Side-chain requirements of a minibinder against a Bacteroidota DUF2750 protein

The target, a DUF2750 domain-containing protein from Bacteroidota, has the sequence: MITKEEVASVSQLDAFARYKYFIKRVADSETIYSLSKNNELALAEIDGMKLVSIWSAPEFAKECAVNEWTDYSVIKLSLDDFKEEVGILISENAYLINVFSIKDKTGFVVKWEELWRDIDDELDEYI

The starting design, an 83-residue minibinder, has the sequence: MVYAFVDLDGGGDYFAIFDSEDAKEEALELFASEELQEYLDELAEELREETDDEEEIRYKIYQALRDALYESGLSIVGIFRAQ

Co-folded model of the target and the binder:
Amino acid sequence: MITKEEVASVSQLDAFARYKYFIKRVADSETIYSLSKNNELALAEIDGMKLVSIWSAPEFAKECAVNEWTDYSVIKLSLDDFKEEVGILISENAYLINVFSIKDKTGFVVKWEELWRDIDDELDEYI
Amino acid sequence: MVYAFVDLDGGGDYFAIFDSEDAKEEALELFASEELQEYLDELAEELREETDDEEEIRYKIYQALRDALYESGLSIVGIFRAQ
């Protein structure tokens, strides 16, 4: 559980800075959060491209459960479940990944393969 | 959202996403700079001394590119390899 002060501080970073924070937190916790409704993950759209939205903590995801995602609930996924279950969805639909959006701002956009290389690199840096 | 397709010689092809035309214009100036190209070329040479894995080298170049854009203060929404 993160403090209100940390939520406010991290939410002021630009998209790539939030992405780097996300990678460090996820490698440490081995957990990813998303939003789900009726077993379907929240999708963002940028110019016709669809993206799966993910966060490093439930507080960040909950702040984004507004507008079209108002009825969505926070879902917690282990890294293993994320890789296996969401990986199938990505391979079937060629979705991009919207990492750590905040209210009124898009997250950092990456491909599935690049996301996992960054996560794996951080996991390898454990002392 | 605005886009650029970028071909960095020796570094690969990328799609970049920006939230303004100003951010895109600034980034394209950086991409065309000799300073960035020389930096990435030197990094590739150093990496080739340590590994023969060209995919690993290209990925490290991609990571260095993202960091260079961030250190330059550019507002980038996404950048990923076009392949």

The site includes a target strand bearing Phe108, Val109 and Val110, a helix presenting Glu114, Arg117, Asp118 and Asp121, and a patch around Phe16. The binder lays its third helix across the charged residues and Phe16, while its third strand pairs with the target's at Val109. All structures here are computed, and each effect reflects a predicted assessment of the interface, not a measurement.

1. With E55D+K60Y+R66E+A82P, the modelled interface deteriorates sharply, and the mutant cannot be placed reliably. In the starting design, Lys60 and Arg66 form salt bridges with the target's Asp121 and Asp118. A glutamate at 66 would probably repel that acidic surface, although any of the mutations may contribute.

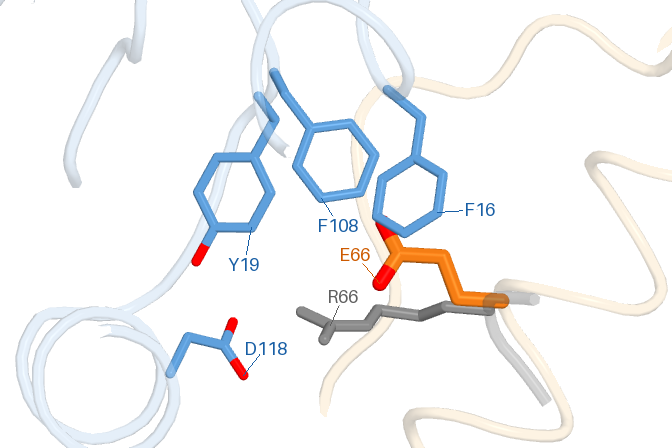
R66E, overlaid on the earlier pose near target Phe16, Phe108 and Asp118, with the old side chain gray, the new one orange and target residues blue. These views use one predicted model apiece and draw its polar contacts as dashes; the description keeps to bonds found in a majority of the models.

2. K60S+Y62K is expected to be a much weaker binder, with no dependable docking position. Serine cannot keep the salt bridge to target Asp121, and lysine replaces a ring that rests against and hydrogen-bonds to target Glu114. The two effects cannot be separated here.

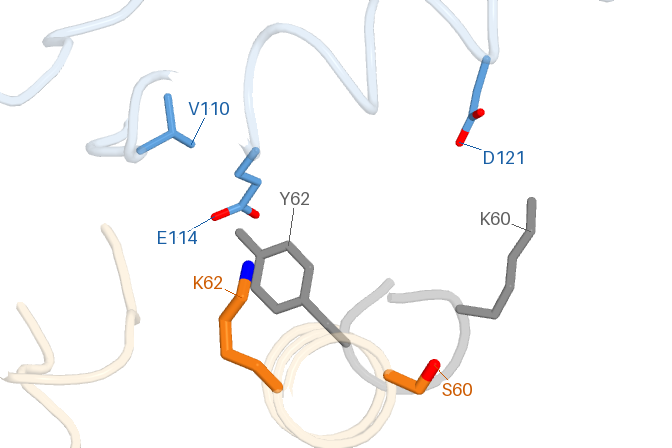
Y62K and K60S beside target Val110, Glu114 and Asp121.

3. D67L+I76L leaves the prediction essentially unchanged. Leu76 sits more closely against target Phe108, and binder Ile79 gains a backbone hydrogen bond to target Val109, while position 67 loses its faint contact with target Phe16. The starting design remains the running best.

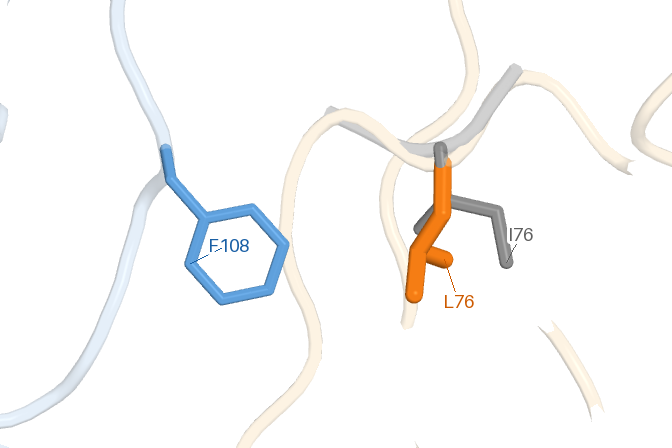
I76L next to target Phe108.

4. R66N+Y70N comes out far behind in the prediction, its placement uncertain. Both original side chains, on the third helix, cover target Phe16, and Arg66 also reaches Phe108 and Asp118 of the target. Short, neutral asparagines probably supply neither the covering surface nor the charge.

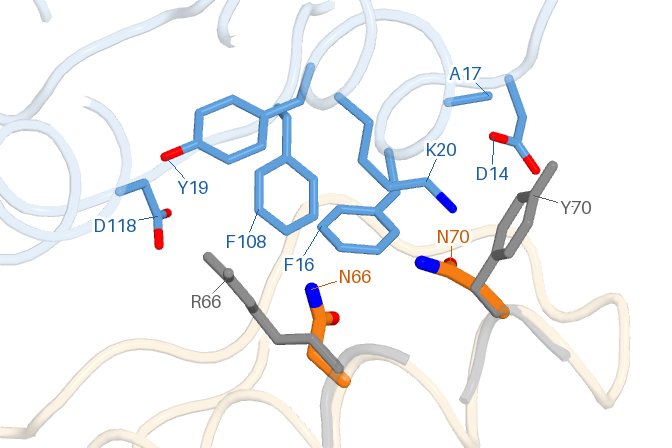
Y70N and R66N, overlaid on the earlier pose near target Phe16, Phe108 and Asp118.

5. Y3H+Y70T is likewise predicted to bind far more weakly and has no trustworthy pose. Tyr3, on the binder's first strand, contacts target Asp47 and Met49, while Tyr70 lies over target Asp14, Phe16 and Ala17. Shrinking both plausibly exposes surface at separate edges of the site.

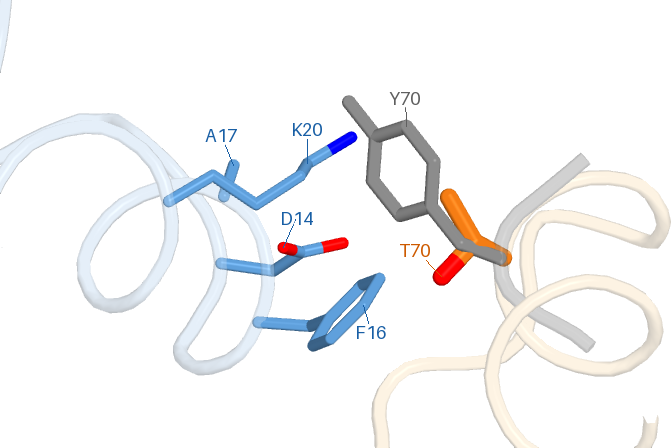
Y70T near target Asp14, Phe16, Ala17 and Lys20.

6. With D19E+V77N, the modelled interface improves. Val77, on the third strand, leaned on target Thr106; asparagine hydrogen-bonds to that residue's backbone and preserves the strand pairing with Val109. Glu19, in a binder loop, only grazes target Lys105, so Asn77 is the likelier cause, though it is not tested alone. The gain comes despite binder Lys60 losing its salt bridge and lying near the like-charged target Arg117. This mutant becomes the running best.

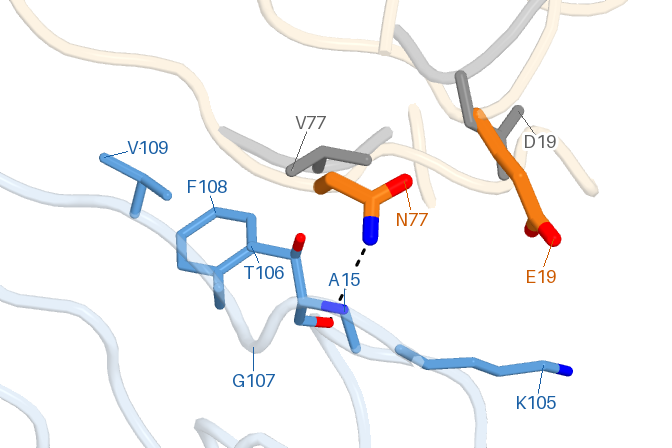
V77N and D19E beside target Lys105, Thr106, Gly107 and Val109.

7. Y62R comes out behind in the prediction. Arginine stays against target Glu114 and turns the tyrosine's hydrogen bond into a salt bridge, but binder Arg81 loses its backbone hydrogen bond to that glutamate and Ile76 slips off target Phe108. Although other hydrogen bonds appear, the flat, rigid ring seems to fit here better than a complementary charge.

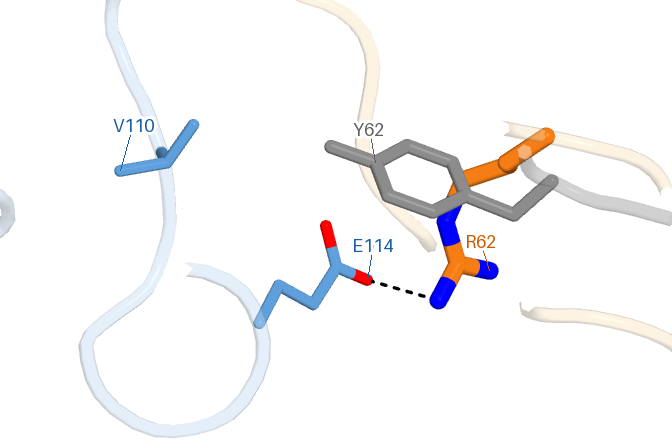
Y62R with target Val110 and Glu114.

8. E56I+Y59H+Y62H+L74F is expected to be a weaker binder. Ile56 gives up the salt bridge to target Arg117. His59 engages that arginine but loses the tyrosine's hydrogen bonds to target Glu114 and Asp118, and both His62 and binder Arg81 lack their former polar links to Glu114. Phe74 makes no lasting contact. A thinner network along the charged helix is the likely cost.

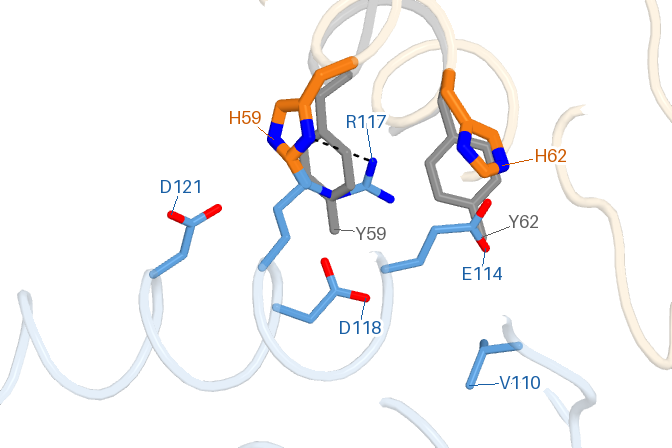
Y59H and Y62H facing target Glu114, Arg117, Asp118 and Asp121.

9. K60L makes no appreciable difference to the modelled interface. Leucine removes the positive charge near target Arg117 but scarcely reaches that residue, and binder Gln83 loses a backbone hydrogen bond to target Lys111. The lysine appears dispensable in this background, and the running best is unchanged.

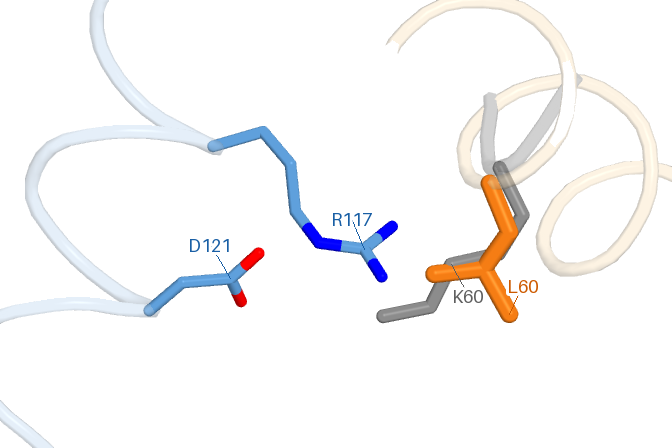
K60L near target Arg117 and Asp121.

10. R81P comes out ahead in the prediction and becomes the running best. At the end of the third strand, proline keeps the backbone hydrogen bond to target Lys111 and nestles against Glu114, giving up the salt bridge and backbone hydrogen bond to that glutamate. Binder Tyr62 also loses its hydrogen bond there. The contacts alone do not explain the gain; proline may hold the strand in a suitable shape.

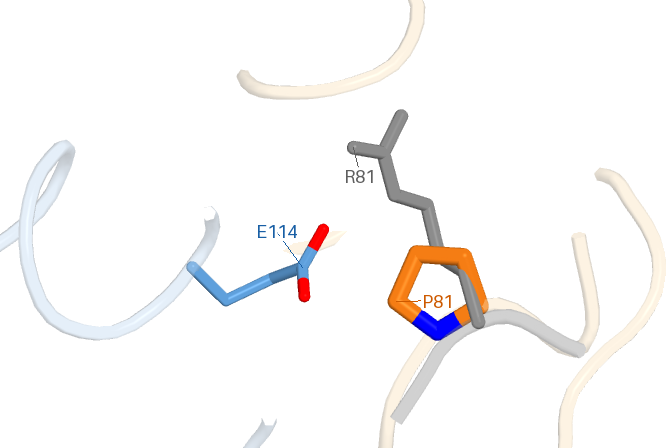
R81P against target Glu114.

11. Under E56D+Y62D+I79P+F80M, the modelled interface deteriorates severely and no reliable arrangement emerges. Asp62 would put a negative charge beside target Glu114, and Pro79 removes a backbone NH within the pairing strand. The shorter acid at 56 and the loss of Phe80's ring from target Val109 and Val110 may add to the damage.

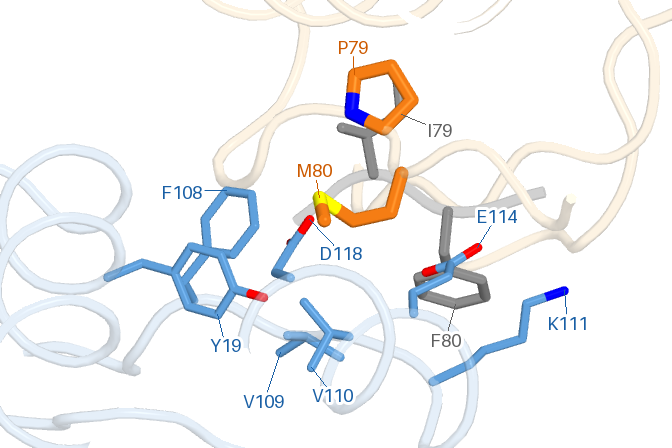
F80M and I79P near target Phe108, Val109, Val110 and Lys111.

12. M1R+E55S+Y59R+I79Q falls far behind in the prediction, without a credible pose. Tyr59 lies against target Arg117 and hydrogen-bonds to Asp118, so an arginine here could face a like charge. Met1 also loses the nonpolar character that suited target Ile46, whereas Glu55 and Ile79 had only marginal contacts.

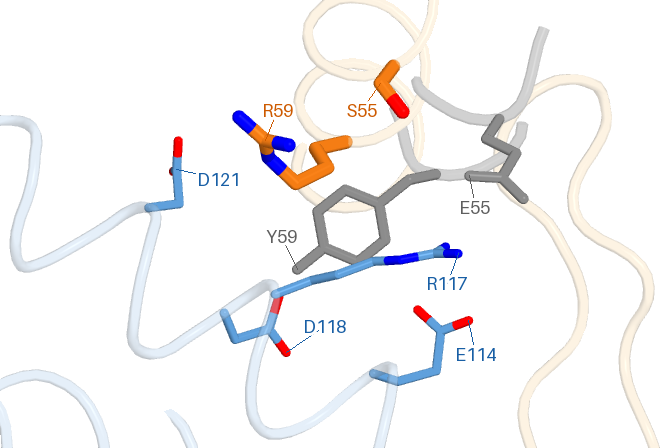
Y59R and E55S near target Glu114, Arg117, Asp118 and Asp121.

13. L47A+Y59A+Y70F+I76L is expected to be a weaker binder. Ala59 still touches target Arg117 but cannot hydrogen-bond to Asp118, and binder Glu56 loses its salt bridge. Phe70 retains target Phe16 and Ala17 but no longer reaches Asp14 or Lys20. Contacts at binder positions 47 and 76 are unchanged, which points toward the lost tyrosines.

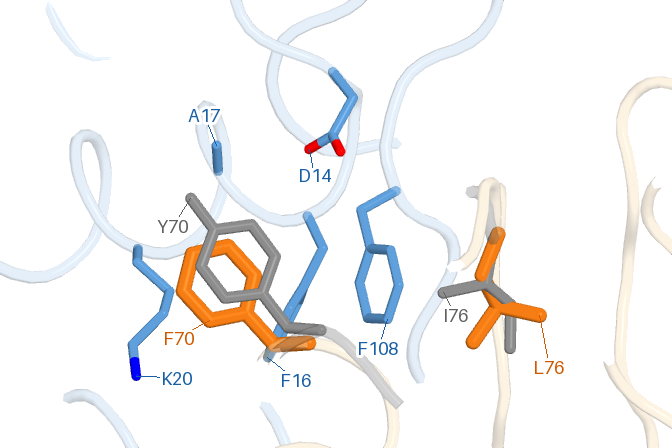
Y70F and I76L with target Phe16, Ala17, Lys20 and Phe108.

14. Y70F+I76K+F80L+P81G produces a large deterioration of the modelled interface, leaving the binder's position unresolved. Glycine would loosen the strand end that proline restrains, leucine alters the fit against target Val109 and Val110, and Lys76 brings charge near target Phe16 and Phe108. No single mutation can be blamed.

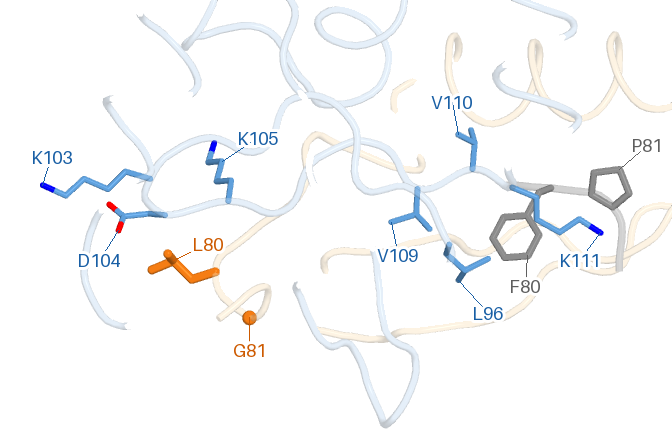
F80L and P81G, overlaid on the earlier pose near target Leu96, Val109, Val110 and Lys111.

15. E55N+Y70W+P81I+Q83L comes out behind in the prediction. Trp70 hydrogen-bonds to target Asp14 but leaves Ala17, and Ile81 restores the backbone hydrogen bond to target Glu114. Binder residues 55 and 83 remain peripheral. With hydrogen bonds gained, the contacts give no clear explanation, though losing proline's rigidity could matter.

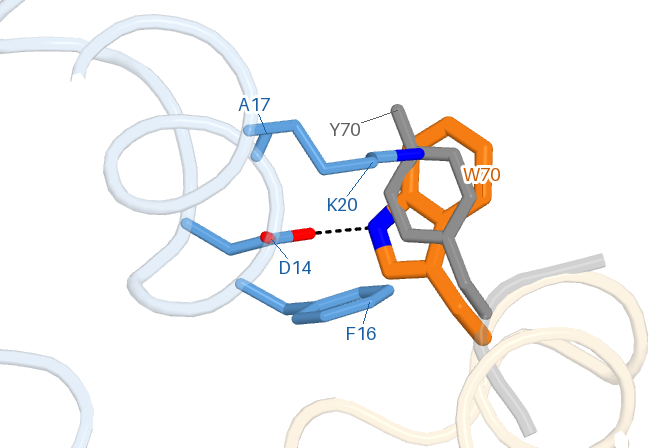
Y70W among target Asp14, Phe16, Ala17 and Lys20.

16. Y3F+F5E+Q63R+F80I is expected to be a stronger binder and becomes the running best. Arg63 converts a hydrogen bond with target Asp121 into a salt bridge. Ile80, whose branched side chain suits a strand, keeps target Val109, Val110 and Lys111 while releasing Leu96. Phe3 stays against target Asp47, and Glu5 has no stable partner. Binder Glu55 also gains a salt bridge to target Arg117. Better charge pairing is a plausible cause, but the credit belongs to the set.

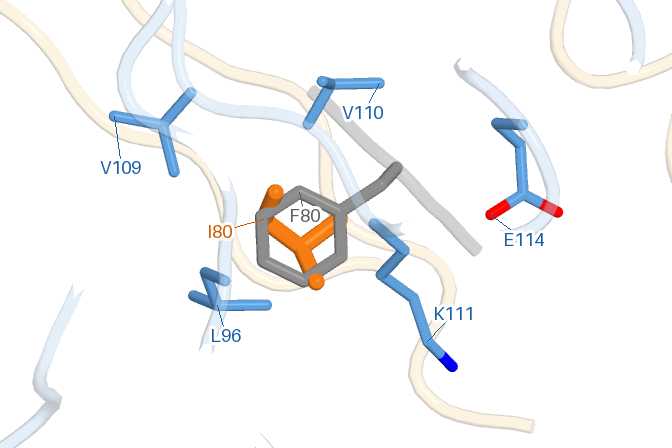
F80I beside target Leu96, Val109, Val110 and Lys111.

17. With K60Q+Y62R, the modelled interface deteriorates greatly. Arg62 again forms a salt bridge with target Glu114, while Gln60 merely brushes Arg117. Binder Glu55 loses its salt bridge, and Ile80 comes away from target Val110. Since Y62R alone was unfavorable earlier and K60L was tolerated, the arginine is the likelier cause.

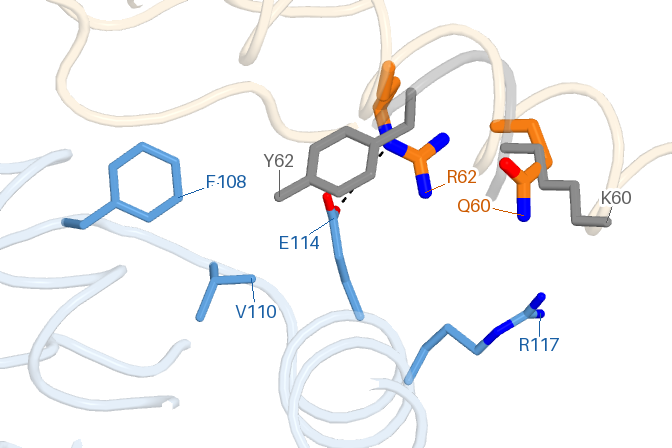
Y62R and K60Q near target Val110, Glu114 and Arg117.

The best design overall is mutant 16, which carries Y3F+F5E+D19E+Q63R+V77N+F80I+R81P. It comes out far ahead of the start in the prediction, and its interface is modelled with confidence.

Its sequence is: MVFAEVDLDGGGDYFAIFESEDAKEEALELFASEELQEYLDELAEELREETDDEEEIRYKIYRALRDALYESGLSINGIIPAQ

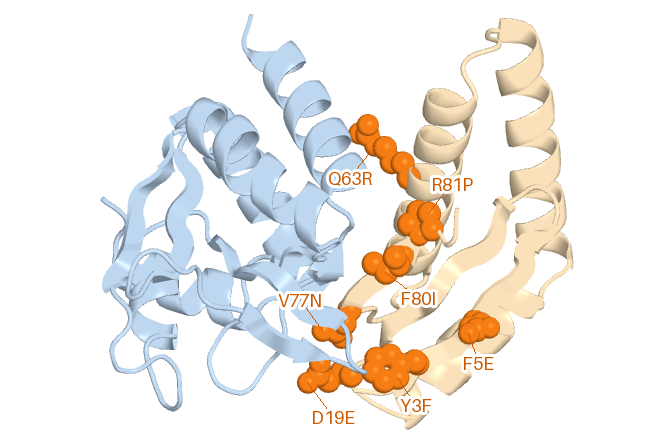
The whole final complex, with the target pale blue, the binder pale orange and side chains that differ from the start as orange spheres.

The predictions favor a binder that matches the target's charged helix while pairing with its strand. On the binder's helix, this means glutamates at 55 and 56 for target Arg117, and arginines at 63 and 66 for target Asp121 and Asp118. Tyrosines are preferred at 59, bonding to those aspartates, at 62, against target Glu114, and at 70, joining Arg66 over target Phe16. On the binder's strand, the best model has an asparagine at 77 bonding to the backbone of target Thr106 and Gly107, a branched hydrophobic residue at 80 against target Val109 and Val110, and proline at 81, the only gain traced to a single mutation. Binder Phe3, Phe15 and Ile17 supply further nonpolar surface around target Ile46, Asp47 and Met49.

The models argue most directly against arginine at binder position 62, despite its salt bridge. On the weaker evidence of combined mutations, they also disfavor replacing Tyr59, Arg66 or Tyr70, placing acids opposite the target's acidic residues, and introducing proline at 79 or glycine at 81.